# Shaping a minibinder against a nucleotidyltransferase domain

The target was a polymerase beta nucleotidyltransferase domain-containing protein from the Patescibacteria group. Its site combined a hydrophobic patch, an acidic cluster and a helix presenting tyrosine, histidine and arginine.

Target sequence: MTKQLQAEIKTIVDQLVTHYKPEKIILFGSGARGEATDESDLDILVVKKTDDNYHDRVREVSHFLSSQRPLDIVVLTPDELTKAVDEKRLFIRQIFKYGTTLYEASAQ

Starting binder, 65 residues: SDELLQDFVDMSIDSYSPEMAKKRADELRKRFAKVKEENPDYTEDQLQKALIRLFNKVSIEVASQ

A model of the two together, with the target as the first chain:
Amino acid sequence: MTKQLQAEIKTIVDQLVTHYKPEKIILFGSGARGEATDESDLDILVVKKTDDNYHDRVREVSHFLSSQRPLDIVVLTPDELTKAVDEKRLFIRQIFKYGTTLYEASAQ
Amino acid sequence: SDELLQDFVDMSIDSYSPEMAKKRADELRKRFAKVKEENPDYTEDQLQKALIRLFNKVSIEVASQ
Repeated sequence: MTKQLQAEIKTIVDQLVTHYKPEKIILFGSGARGEATDESDLDILVVKKTDDNYHDRVREVSHFLSSQRPLDIVVLTPDELTKAVDEKRLFIRQIFKYGTTLYEASAQ
Repeated sequence: SDELLQDFVDMSIDSYSPEMAKKRADELRKRFAKVKEENPDYTEDQLQKALIRLFNKVSIEVASQ
């Protein structure tokens, strides 16, 4: 992972933590596997407890993220994530197998 | 990729009415089929990225109707 890509990821994480206050942020896809290039999209799972409908979560996050590269962002609640894991959904299994935790709010 | 599509269709991730959830699912299936038709050489990673973007876009569009 290049120094530029690492700095871009840090900026995204800082923006999310400051403005959205998620419980967890996970990098997945080619970025997490170390296969990302300077042209690659970044795939990010944001875990945030909220009563908002999915489209409102996406709208809110997009208001404060400033990124020069395309971002593929999925926003799930902790309960939705747990349910997807329990149901062995392919999407979530790939994230947990190859994903890298960028941020986790609670040490406990 | 068809399993990944079904995951997004089946996820109970909001309080959409059954009618709105069906509209999103139908539109997602339609647009994703077109992406695959137009891009037969996409990798599974490229298909996953496309699907995430379509899901987000369609979720917003259906909510606006």

The binder engaged this site mainly through helices 1 and 3. All structures and binding effects were computed, not measured. Each round mutated the parent sequence, meaning the best design so far, and only predicted improvements were carried forward.

## The polar edges

Round 1 made D14->T in helix 1, where the aspartate had rested against target N53. Compared with the parent sequence, the mutant showed essentially no change in predicted affinity. Threonine only grazed target E80 and K83, suggesting that the original contact mattered little.

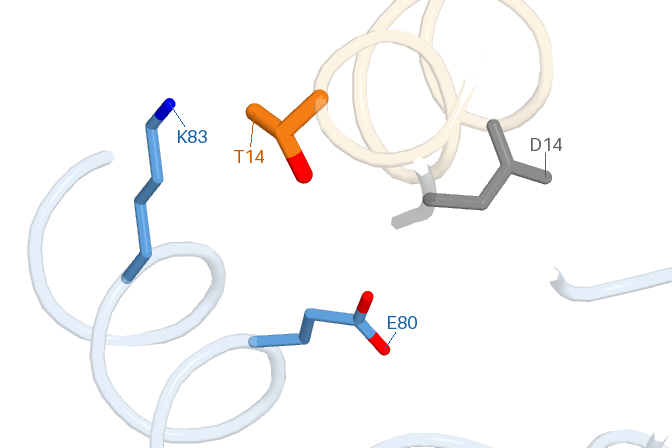
D14->T near target E80 and K83, with the old binder overlaid on the new pose, the old side chain gray, the new one orange and target residues blue. Only one of the repeated predictions is pictured each time, with dashes for its possible hydrogen bonds; some don't hold up in repeat predictions, and the text doesn't count them.

Round 2 tried S64->N at the end of helix 3, where serine hydrogen-bonded to target R59. The modelled binder became no more or less sticky. Asparagine kept that bond, so either polar group apparently served.

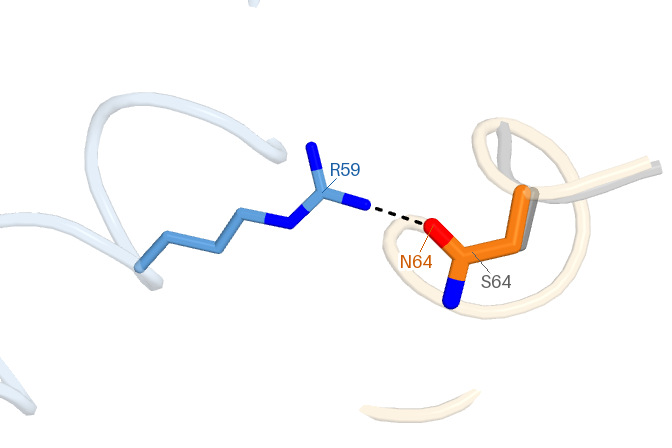
S64->N beside target R59.

Round 3 introduced D10->L in helix 1, replacing a salt-bridge partner of target R89. The mutant looked like an improvement in the predictions and became the parent sequence. Leucine lay against R89, while binder D14 gained salt bridges to target K83 and R89, and binder D7 lost its bridge to R89. Removing a negative charge near target E87 may also have helped.

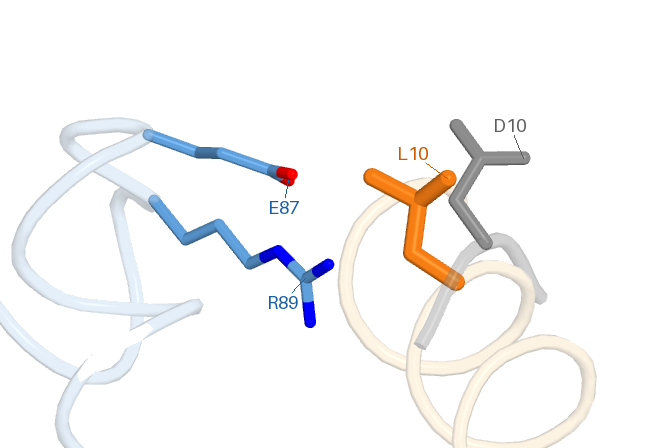
D10->L with target E87 and R89.

## Helix 3 and target H55

Round 4 made S59->T, at a serine touching target H55. This was likely a large setback. No reliable pose emerged, so contacts could not explain it, although a beta-branched side chain may have suited this helical position poorly.

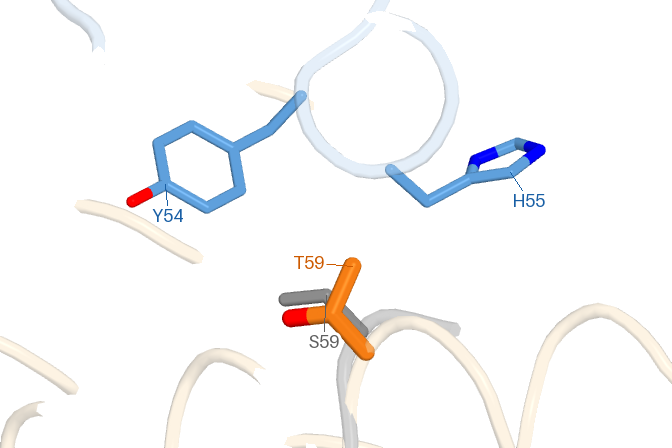
S59->T with target Y54 and H55.

Round 5 tried A63->G, removing a methyl group that sat against target H55. Relative to the parent sequence, the binder lost predicted affinity. Glycine scarcely reached the histidine and may also have loosened the helix.

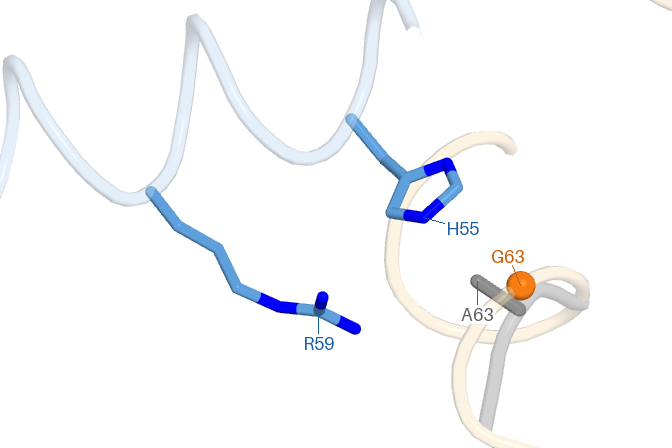
A63->G near target H55 and R59.

Round 6 changed the same H55-facing alanine with A63->L. This rendered the modelled binder far less sticky. Leucine still met the histidine, but binder Y16 lost its hydrogen bond to that ring, and binder N56 and K49 lost interactions with target Y54 and D72, respectively. The position seemed to want a small side chain, with glycine too little and leucine too much.

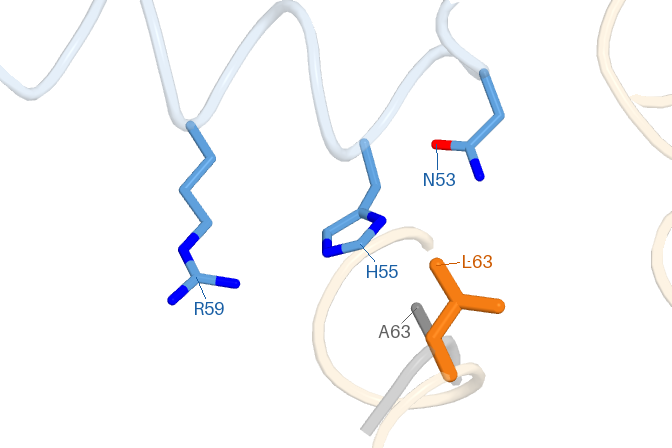
A63->L with target N53, H55 and R59.

## Helix 1 and the turn into helix 2

Round 7 paired E3->D with F8->Y. The glutamate had touched target L90 and formed a salt bridge with R93, while the phenylalanine lay against target F91. The double mutant looked like a step backward in the predictions. The shorter aspartate lost the bridge and only brushed L90, whereas tyrosine still met F91. Reduced reach was a plausible cause, but neither mutation was tested alone.

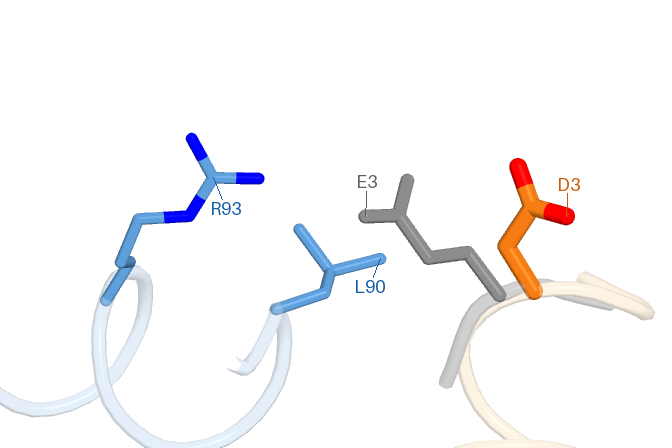
E3->D with target L90 and R93.

Round 8 made M20->L in helix 2, where methionine had no consistent target contact. This was likely a setback. Leucine skimmed target H55, and binder Y16 lost its packing against target Y54 and its bond to the H55 backbone. The neighbouring binder loop may have been disturbed.

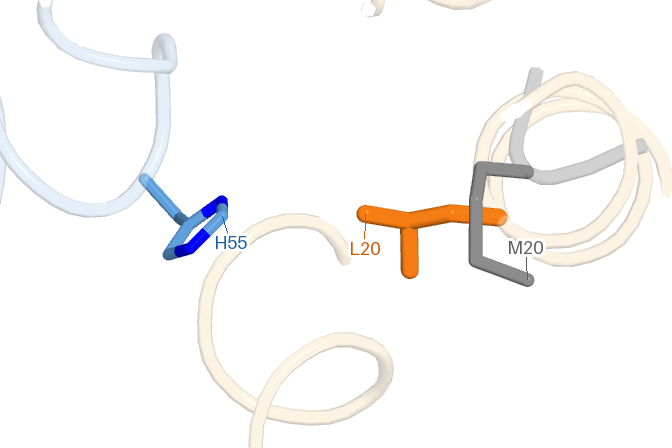
M20->L near target H55.

Round 9 combined S15->M with M20->S. Binder S15 had only grazed target N53, Y54, R57 and E80, and binder M20 had no lasting partner. Against the parent sequence, the pair showed a gain in predicted affinity, and both were kept. The new methionine settled against target Y54 and E80, while the new serine made no stable contact. Better filling of the surface beside Y54 was a reasonable explanation, though the two mutations' contributions were not separated.

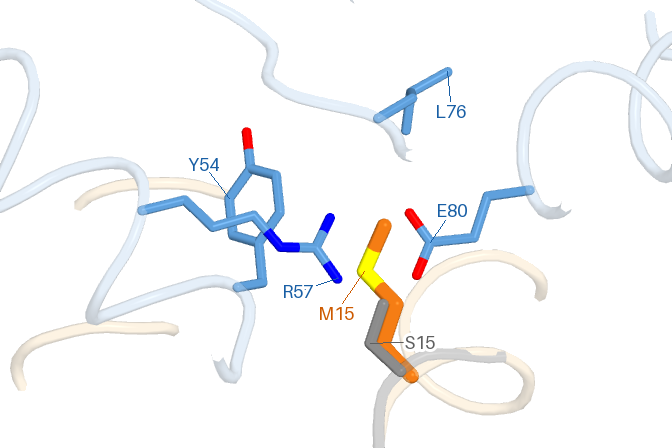
S15->M among target Y54, R57, L76 and E80.

## Around target R59 and F91

Round 10 tried I60->K in helix 3, where isoleucine leaned on target R59. The modelled binder became less sticky. Lysine lay against target H55 instead, and binder Y16 lost its hydrogen bonds to H55 and its packing against target Y54. Repulsion from the arginine may have steered the lysine into disrupting that network.

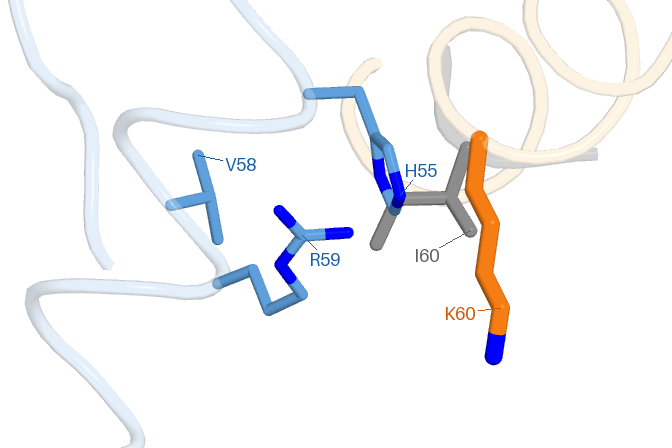
I60->K with target H55, V58 and R59.

Round 11 introduced L4->W and D7->W in helix 1. Both original residues touched target F91, and the aspartate also contacted target R89 and L90 and hydrogen-bonded to the L90 and F91 backbone. In the predictions, this looked like a large step backward. The tryptophans spread across hydrophobic residues including target V74 and F91, but the backbone bonds vanished, as did the bridge from binder E3 to target R93. Bulk apparently could not replace a precise polar fit, although neither mutation could be blamed alone.

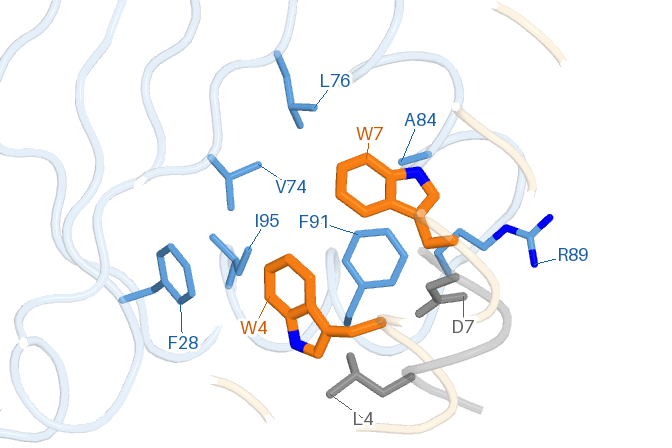
L4->W and D7->W around target F28, V74, L76, R89, F91 and I95.

Round 12 repeated S64->N on the updated parent sequence, whose serine still bonded to target R59. It was likely a wash. Asparagine again preserved the hydrogen bond, consistent with the two residues being interchangeable here.

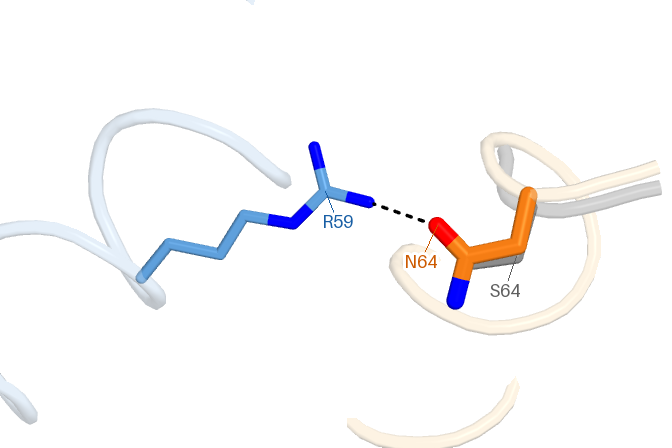
S64->N next to target R59.

Round 13 replaced that same R59-bonded serine through S64->V. Compared with the parent sequence, the binder showed a loss of computed affinity. Valine held no regular contact with the target, probably because its side chain, unlike those of serine and asparagine, could not accept a hydrogen bond.

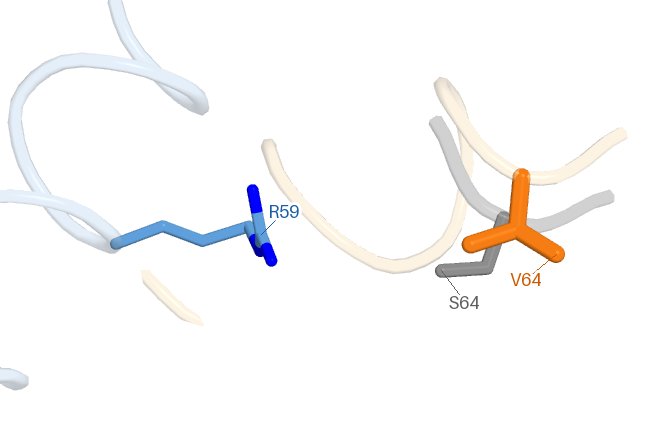
S64->V near target R59.

Round 14 made M11->F in helix 1, where methionine touched target F91. This rendered the modelled binder stickier, and the mutation joined the parent sequence. Phenylalanine nestled among target L76, A84, F91 and I92, and binder Y16 gained a bond to the backbone of target Y54. The rigid ring probably filled this hydrophobic pocket more completely than the flexible methionine had.

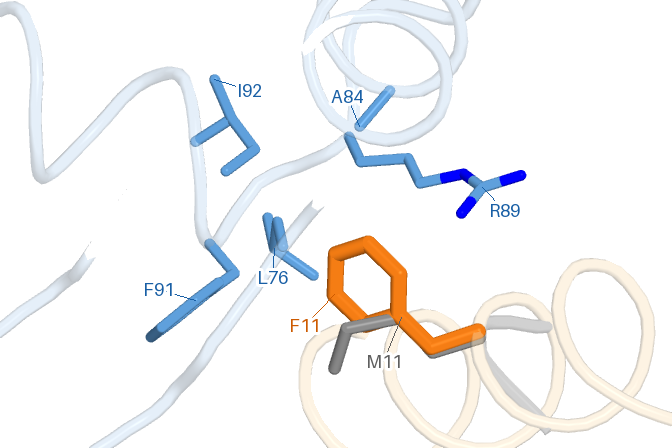
M11->F among target L76, A84, R89, F91 and I92.

## The acidic cluster and the middle of helix 1

Round 15 tried R53->V in helix 3, where arginine formed salt bridges with target D41 and D72. The mutant looked like a wash in the predictions, so arginine stayed. Valine made only glancing contact with D72. The bridges seemingly added little, perhaps because pairing charges also meant stripping water from them.

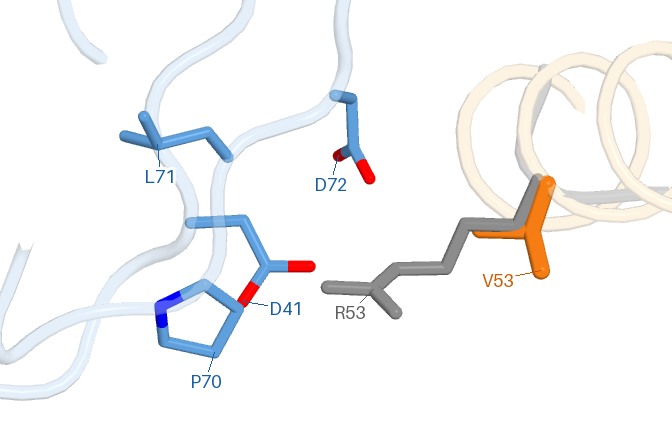
R53->V near target D41, P70, L71 and D72.

Round 16 combined the reversions L10->D and F11->M. The leucine had rested on target R89, and the phenylalanine on target L76, A84, F91 and I92. The pair was likely a setback. Aspartate sat close to the like-charged target E87, and methionine retained only F91. Both probably contributed, given the single mutations in rounds 3 and 14.

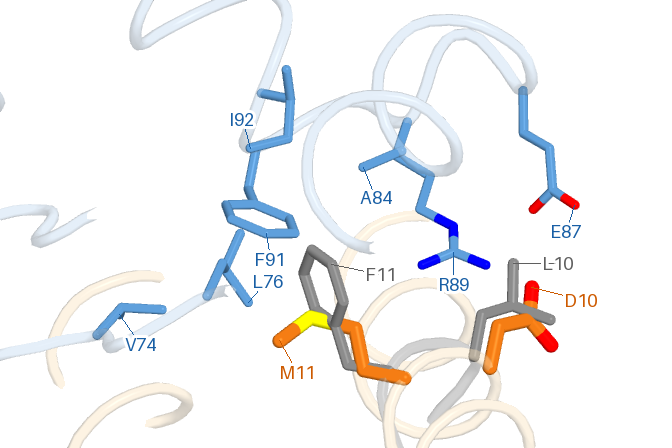
L10->D and F11->M with target L76, A84, E87, R89, F91 and I92.

## The whole interface

The best design came from round 14 and carried D10->L, M11->F, S15->M and M20->S. Its predicted binding was far better than that of the starting binder, and its interface was modelled with confidence.

Final sequence: SDELLQDFVLFSIDMYSPESAKKRADELRKRFAKVKEENPDYTEDQLQKALIRLFNKVSIEVASQ

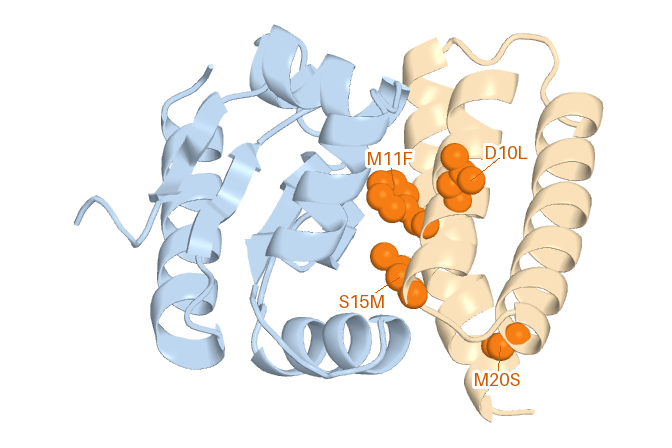
The final complex, with the target pale blue, the binder pale orange and side chains that differ from the start as orange spheres.

Along binder helix 1, the predictions favored an aromatic ring at position 11 for the pocket beside target F91, and leucine over an acid at position 10, near target E87 and R89. Methionine at 15, against target Y54 and E80, was favored in company with serine at 20. The best design also kept acids with specific partners: binder E3 for target R93, binder D7 for the target L90 and F91 backbone, and binder D14 for target K83 and R89.

Along binder helix 3, the predictions favored serine at 59, hydrophobic isoleucine at 60 and alanine at 63. A polar side chain suited position 64, although its bond to target R59 was not evident in the final model. Binder Y16, K49, I52 and N56 made extensive contacts but were never mutated, while binder R53 appeared replaceable.

The predictions argued against extra bulk facing target H55, a positive charge beside target R59, paired tryptophans at binder positions 4 and 7, and mutations that loosened the hold of binder Y16 on target Y54 and H55.